# Nanobody mutations against a putative endonuclease

The target is a putative endonuclease from the Rhizobium/Agrobacterium group.

Target sequence: MKGYVYILASKRNGTLYTGVTSDLPGRLFEHQNELTPGFTSRYGVKTLVWFDEYDLVTTAITREKTIKKWPRQWKLNLIEENNPEWEDISWHLMGL

Starting nanobody, numbered sequentially: QVQLQESGGGLVQPGGSLRLSCAASGFTFSVFYMSWVRQAPGEGREWVSRIAMRGGVTYYADSVKGRFTIARDNVKNTLYLLMDSLKSDDTAVYYCARETWGRPKEDRYYYWGQGTQVTVSS

This is the structural model for those sequences.
């Protein structure tokens, strides 16, 4: 079962949220529409700024736990290496 | 400095096979989605295949599904395209491309190599 690890941001250099899911398009829809009460809805953390895909969701869960423990600067470096402008990259999911 | 160097192209008969390679340097290869893009003479660039950062998830254009296989080796920083059942329509220059997020332009979102020529001719 495939898994995604992803990072949401409120804005450039803003509040970050790291998540894991088997259905990133669906989960992103929930975050963007604030359908689930919690951290992301409370702090407006909706913009997809980084993600990766794994052929096993268990591998994705392990990676997500690792990234969650990173210092903030490491998460910023990860985002900015691929997405220096902090653009919403959810369109990459739709353009597959 | 980002460098992508394609190799493995050549002249092959219809139904033949080739393996393309792309050596990457100057960036952290393992944290980018990578793609193969091709361009036939006088035509625009056509996306061929895409692979996730860890290599377990792959995507293909309809025109190559079932015939081409994309793979990557994150230890050797190398991207591959295994091409089977080649057709004359596959004749093109093939480019290794690093996807660039966060700067959408109408045009392109990739850094590219210089390409390798694949010619399918009887």
């Amino acid at each position: 079962m495939k898994g995604y690890v992803y990072i949401l941001a409120s804005k450039r250099n803003g509040t970050l949220y790291t998540g894991v899911t088997s259905d990133l398009p669906g989960r992103l829809f929930e975050h963007q529409n604030e359908l689930t009460p919690g951290f992301t809805s409370r702090y407006g953390v909706k913009t997809l700024v980084w993600f990766d895909e794994y052929d096993l969701v268990t591998t994705a869960i392990t990676r997500e736990k690792t990234i969650k423990k990173w210092p903030r600067q490491w998460k910023l470096n990860l985002i900015e290496e691929n997405n220096p402008e902090w653009e919403d990259i959810s369109w990459h999911l739709m353009g597959l | 400095q980002v460098q992508l160097q394609e190799s493995g192209g050549g002249l092959v008969q219809p139904g033949g096979s080739l393996r393309l390679s792309c050596a990457a340097s100057g960036f952290t290869f393992s944290v980018f989605y990578m793609s193969w893009v091709r361009q036939a003479p006088g035509e625009g660039r056509e996306w061929v295949s895409r692979i996730a950062m860890r290599g377990g998830v792959t995507y293909y254009a309809d025109s190559v599904k079932g015939r081409f296989t994309i793979a990557r080796d994150n230890v050797k920083n190398t991207l591959y395209l295994l091409m089977d059942s080649l057709k004359s329509d596959d004749t093109a220059v093939y480019y290794c491309a690093r996807e660039t997020w966060g700067r959408p332009k109408e045009d392109r979102y990739y850094y590219w190599g210089q390409g390798t020529q694949v010619t399918v001719s009887s």

All structures and binding effects here are predicted from computed interfaces, not measured.

## G102K+Y109I

Does G102K+Y109I improve or worsen the starting design's binding?

Prediction: It worsens it.

In the binder's CDR3 loop, Gly102 grazes target Asn83, Glu85, Glu87 and Ile89, while Tyr109 rests on target Trp91. Lysine might seem suited to those glutamates, but the variant cannot be placed reliably. Added bulk or the missing aromatic ring could be responsible.

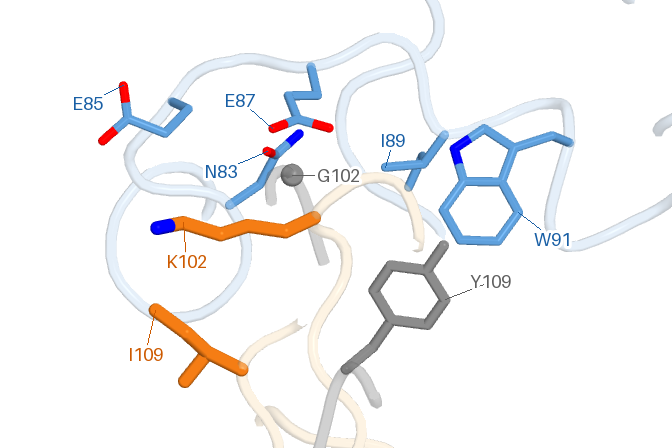
G102K+Y109I near target Glu85, Glu87 and Trp91, with old side chains gray, new ones orange and target residues blue. Only one of the repeated predictions is pictured each time, with dashes for its possible hydrogen bonds; the discussion ignores those that don't recur across predictions.

## M53N+G102R

Does M53N+G102R hurt binding?

Prediction: Yes, badly.

Met53 in CDR2 lies against target Trp50 and Asp52, and its backbone hydrogen-bonds to the latter. Asparagine offers less hydrophobic surface, and arginine may crowd position 102, but no dependable complex emerges to confirm either idea.

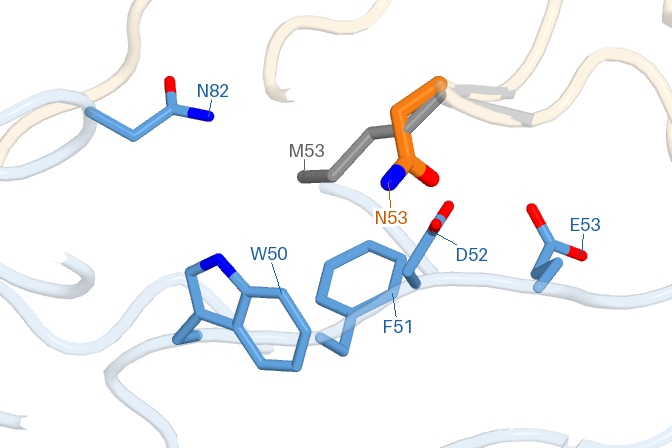
M53N, overlaid on the earlier pose, near target Trp50 and Asp52.

## R50H+G102D

Does R50H+G102D retain, exceed or fall short of the starting design's binding?

Prediction: It falls far short.

Binder Arg50 touches target Leu96, which the shorter histidine may not reach. Aspartate at 102 could also repel target Glu85 and Glu87, although the variant's placement is uncertain.

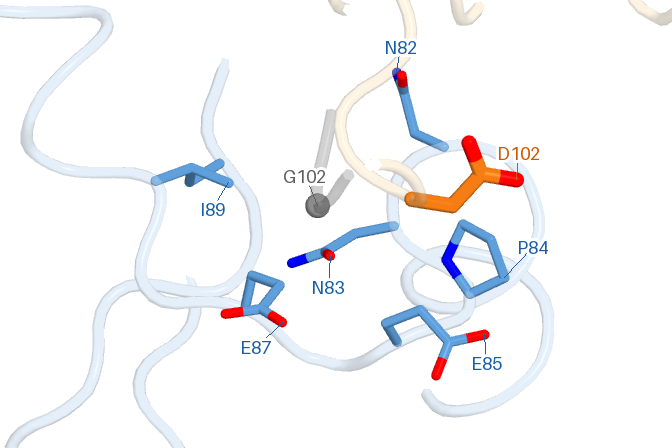
G102D, overlaid on the earlier pose, near target Asn83, Glu85 and Glu87.

## R50S+V57N

Is binding better or worse with R50S+V57N?

Prediction: Much worse.

Val57 in CDR2 sits against target Lys2, Glu53 and Tyr54. Making it polar while shortening Arg50 plausibly weakens packing in both places. The model finds no convincing arrangement.

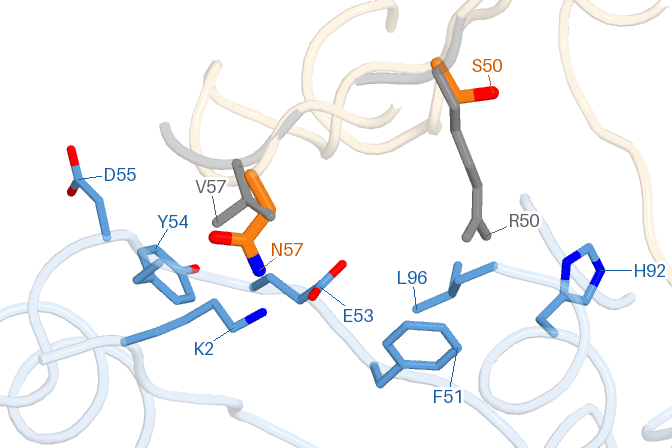
R50S+V57N, overlaid on the earlier pose, near target Glu53, Tyr54 and Leu96.

## V31N+W101F

Does V31N+W101F weaken binding?

Prediction: No, it helps greatly, and this becomes the best design so far.

In CDR1, Val31 leans on target Glu81. Asn31 hydrogen-bonds to it instead and keeps the backbone bond to target Asn82. Nearby, binder Thr28 gains a backbone bond to the same glutamate.

In CDR3, Phe101 covers the same target patch as tryptophan: Trp50, Phe51, Asn82, Asn83, Ile89 and His92. Its backbone also bonds more extensively to Asn82. The smaller ring appears sufficient, and an amide suits a carboxylate neighbor, but neither mutation can take sole credit.

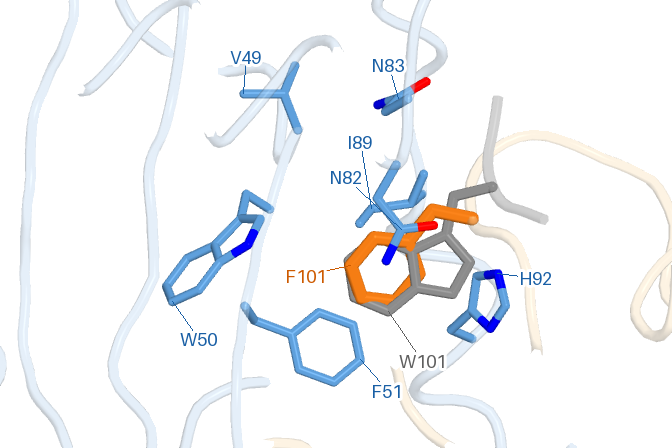
W101F among target Trp50, Phe51, Asn82, Ile89 and His92.

## Y59F+R108M

Does Y59F+R108M match, beat or trail the best design so far?

Prediction: It trails by a wide margin.

Tyr59 in CDR2 hydrogen-bonds to target Lys2 and Glu53, whereas Arg108 in CDR3 only brushes target His92 and Leu96. Phenylalanine's lack of a hydroxyl is a natural suspect, though there is no trustworthy structure to check.

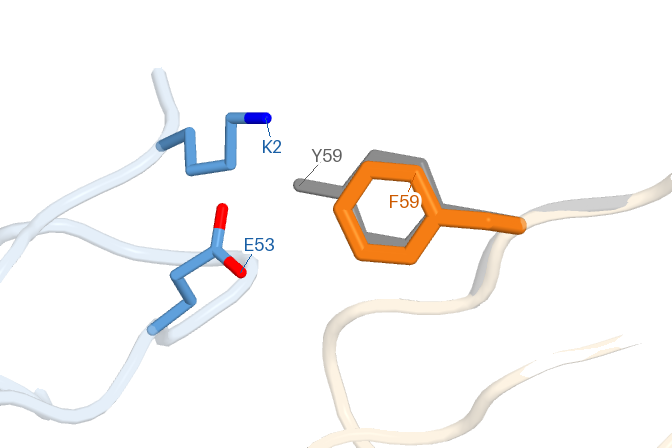
Y59F, overlaid on the earlier pose, near target Lys2 and Glu53.

## Y59W+R108G

Does Y59W+R108G improve or worsen binding?

Prediction: It worsens it sharply.

The binding geometry is unresolved. Bulkier tryptophan probably cannot reproduce Tyr59's bonds to target Lys2 and Glu53, and glycine may loosen CDR3.

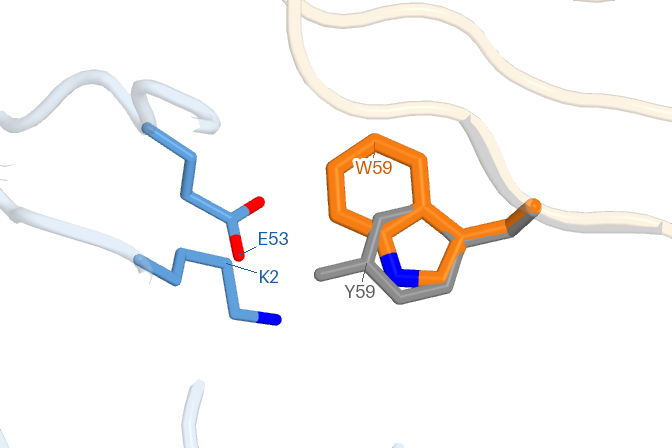
Y59W, overlaid on the earlier pose, near target Lys2 and Glu53.

## R54N+K105P

Does R54N+K105P hurt binding?

Prediction: No, it helps, and both mutations carry forward.

Binder Arg54 contacts target Tyr54 but sits near the like charge of target Arg63. Neutral Asn54 keeps the contact and adds hydrogen bonds to target Asp52 and the Glu53 backbone. Pro105 gives up lysine's contacts with target Trp91 and Leu96, but may stiffen CDR3. Either change could supply the gain.

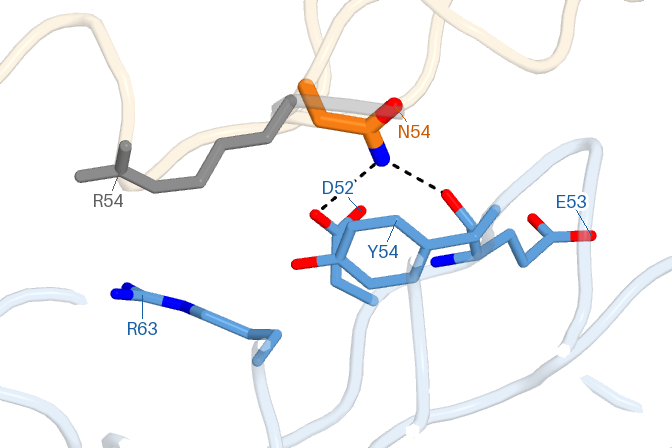
R54N beside target Asp52, Glu53, Tyr54 and Arg63.

## V57L+R103K

Does V57L+R103K retain, exceed or fall short of the binding of the best design so far?

Prediction: It falls far short.

Leu57 trades valine's contacts with target Tyr54 and Asp55 for Lys2. In CDR3, Arg103 forms a salt bridge with target Glu87, which Lys103 scarcely reaches. New contacts from binder Ala52 and Gly56 apparently do not compensate.

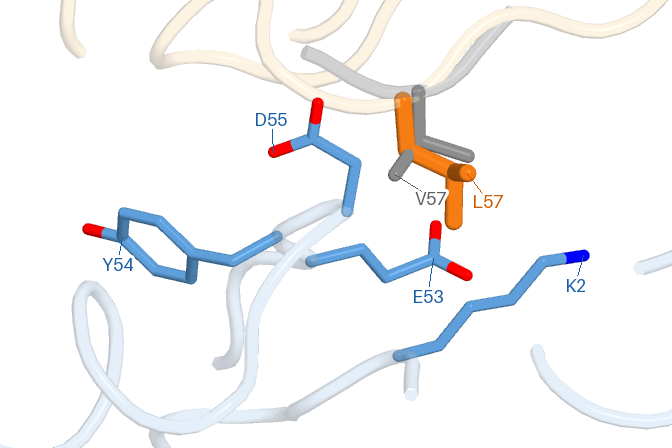
V57L beside target Lys2, Glu53, Tyr54 and Asp55.

## N31D+F101L

Is binding stronger or weaker with N31D+F101L?

Prediction: Much weaker.

In the best design so far, Asn31 hydrogen-bonds to target Trp50, Glu81 and the Leu78 backbone. Aspartate loses these bonds and puts a negative charge beside Glu81. Leu101 loses touch with target Trp50, Phe51 and Asn83, suggesting that this patch needs a broad ring. Binder Thr28's backbone bond and Arg103's salt bridge also disappear.

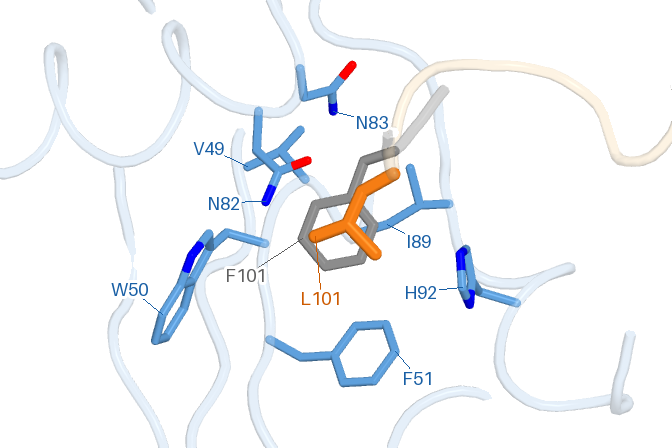
F101L among target Trp50, Phe51, Ile89 and His92.

## N54K+V57R

Does N54K+V57R harm binding?

Prediction: Yes, severely.

Long, positive side chains replace Asn54's hydrogen-bonding amide and compact Val57. Repulsion from target Arg63 and Lys2 is plausible, but the complex is too uncertain to show it.

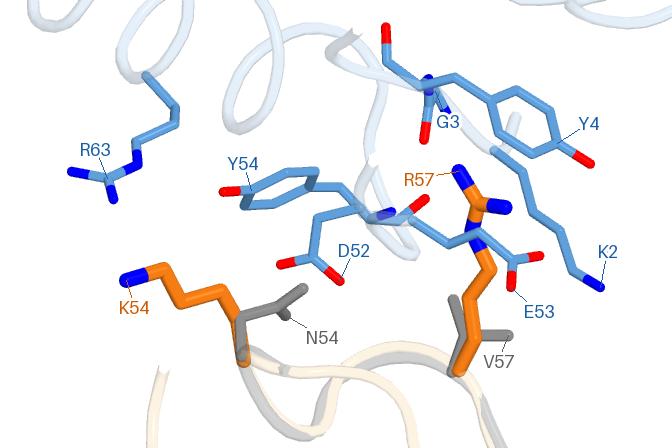
N54K+V57R, overlaid on the earlier pose, near target Lys2, Asp52 and Arg63.

## Y59F+R108S

Does Y59F+R108S match, beat or trail the best design so far?

Prediction: It trails.

Phe59 loses tyrosine's hydrogen bond to target Glu53 and hardly touches that residue. Binder position 108 has no stable contact before or after, which points toward the missing hydroxyl. However, Arg103's salt bridge to target Glu87 also goes, so an indirect effect through CDR3 remains possible.

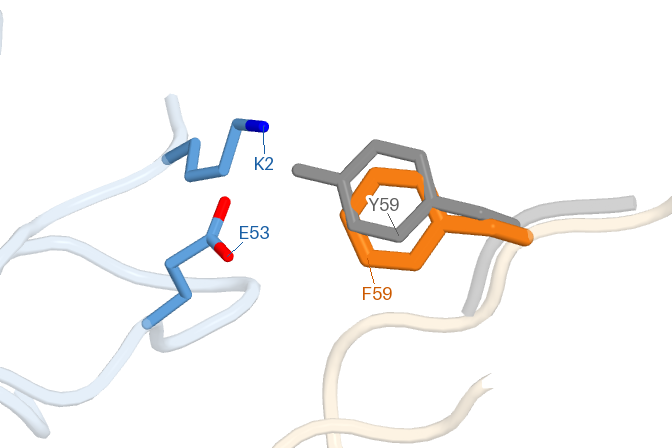
Y59F beside target Lys2 and Glu53.

## V57D+R103K

Does V57D+R103K improve or worsen binding?

Prediction: It worsens it greatly.

Aspartate brings negative charge to where valine nestles against target Glu53, Tyr54 and Asp55, and Lys103 may again miss target Glu87. Without a reliable pose, both explanations are tentative.

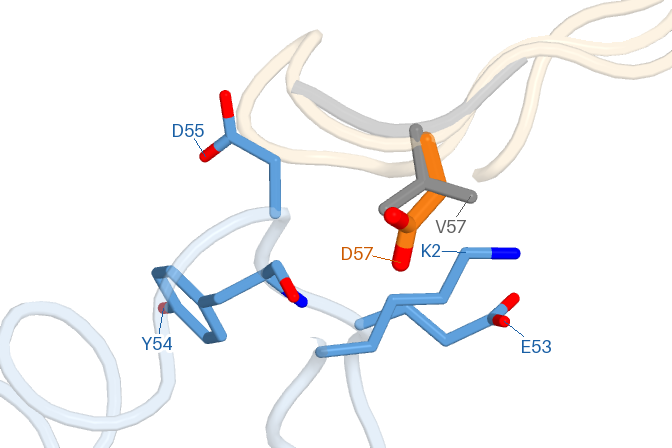
V57D, overlaid on the earlier pose, near target Glu53, Tyr54 and Asp55.

## V57I+F101H

Does V57I+F101H hurt binding?

Prediction: Yes, a great deal.

Histidine is smaller and more polar than phenylalanine, probably a poor match for target Trp50, Phe51 and Ile89. Isoleucine's extra carbon may also crowd binder position 57. The model does not settle on a binding mode.

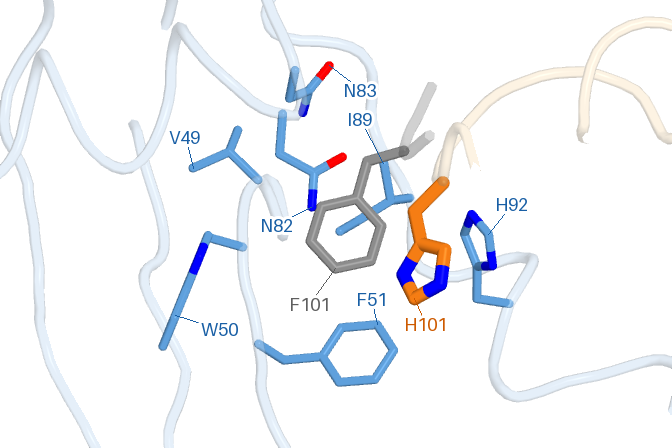
F101H, overlaid on the earlier pose, near target Trp50, Phe51 and Ile89.

## N31T+Y59K

Does N31T+Y59K equal, exceed or fall short of the best design so far?

Prediction: It falls far short.

Thr31 keeps the bonds to target Glu81 and Asn82 but loses asparagine's reach to Trp50 and Leu78. Lys59, despite its opposite charge, leaves target Glu53 and bonds to the target's Leu96 backbone. Binder Arg103 loses its salt bridge too.

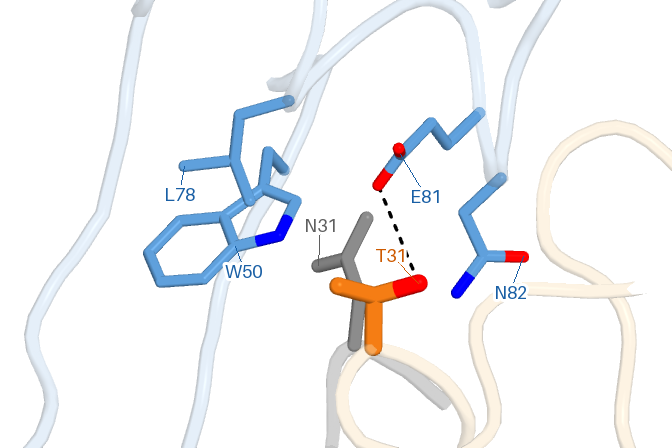
N31T beside target Trp50, Leu78, Glu81 and Asn82.

## N54R+Y110D

Is binding better or worse with N54R+Y110D?

Prediction: Better, making this the best design so far.

The mutated residues' own contacts do not explain this. Restoring Arg54 sacrifices asparagine's hydrogen bonds and returns a positive charge near target Arg63, while position 110 has no lasting target contact either way.

Elsewhere in CDR3, Thr100 gains a hydrogen bond to target Asn82, Arg103's backbone bonds to target His92, and Pro105 settles against that histidine, although Arg103's salt bridge is lost. Asp110 may help indirectly by shifting the loop.

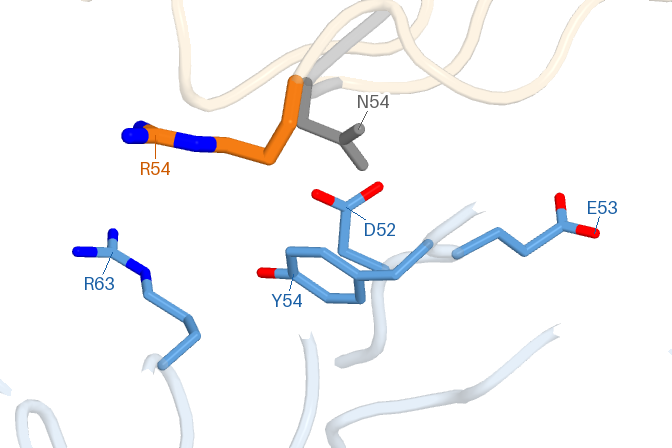
N54R beside target Asp52, Glu53, Tyr54 and Arg63.

## Y33K+M53F

Does Y33K+M53F weaken binding?

Prediction: Yes, drastically.

Tyr33 in CDR1 lies on target Phe51 and Glu53, hydrogen-bonding to the glutamate's side chain and backbone. Lysine is unlikely to do both jobs, and rigid Phe53 may not fit where methionine meets target Trp50. The new contacts cannot be assigned with confidence.

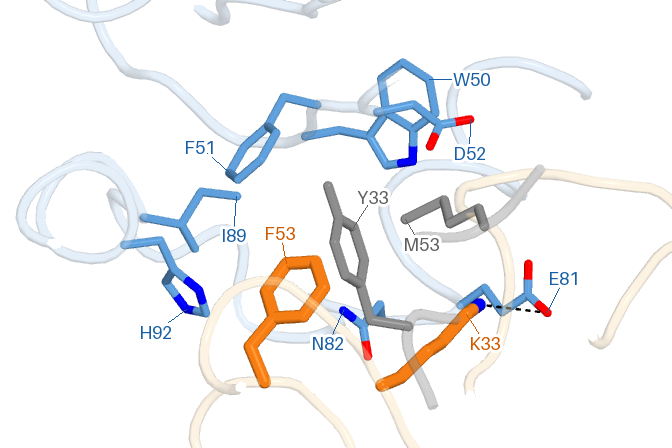
Y33K+M53F near target Trp50, Phe51 and Asp52.

## The final design: V31N+W101F+K105P+Y110D

The overall best is the N54R+Y110D variant, predicted to bind far better than the start. It carries V31N+W101F+K105P+Y110D, with position 54 back to arginine.

Final sequence: QVQLQESGGGLVQPGGSLRLSCAASGFTFSNFYMSWVRQAPGEGREWVSRIAMRGGVTYYADSVKGRFTIARDNVKNTLYLLMDSLKSDDTAVYYCARETFGRPPEDRYDYWGQGTQVTVSS

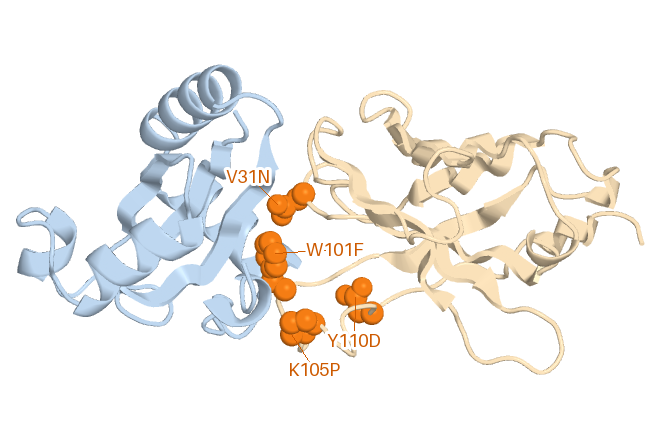
The final complex, with the target pale blue, the binder pale orange and side chains that differ from the start as orange spheres.

## What this target wants

The predictions favor a binder that grips both the target strand from Trp50 to Tyr54 and the helix bearing Glu81 and Asn82. Because the mutations come in pairs, individual preferences are inferences.

On the binder, they favor a hydrophobic aromatic ring at 101, with phenylalanine preferred to leucine or histidine, and asparagine at 31 to link target Trp50 with that helix. Along the strand, they favor keeping the binder's hydroxyl-bearing Tyr33 and Tyr59, flexible Met53 and compact Val57. Position 54 accommodates arginine or asparagine. In CDR3, they favor keeping Gly102 and the backbone bonds to target Asn82 and His92, while the salt bridge to target Glu87 appears dispensable.

The changes to avoid are negative charge at 31, extra bulk or polarity at 57, charged side chains at 102, and replacing the tyrosine at 33 or 59.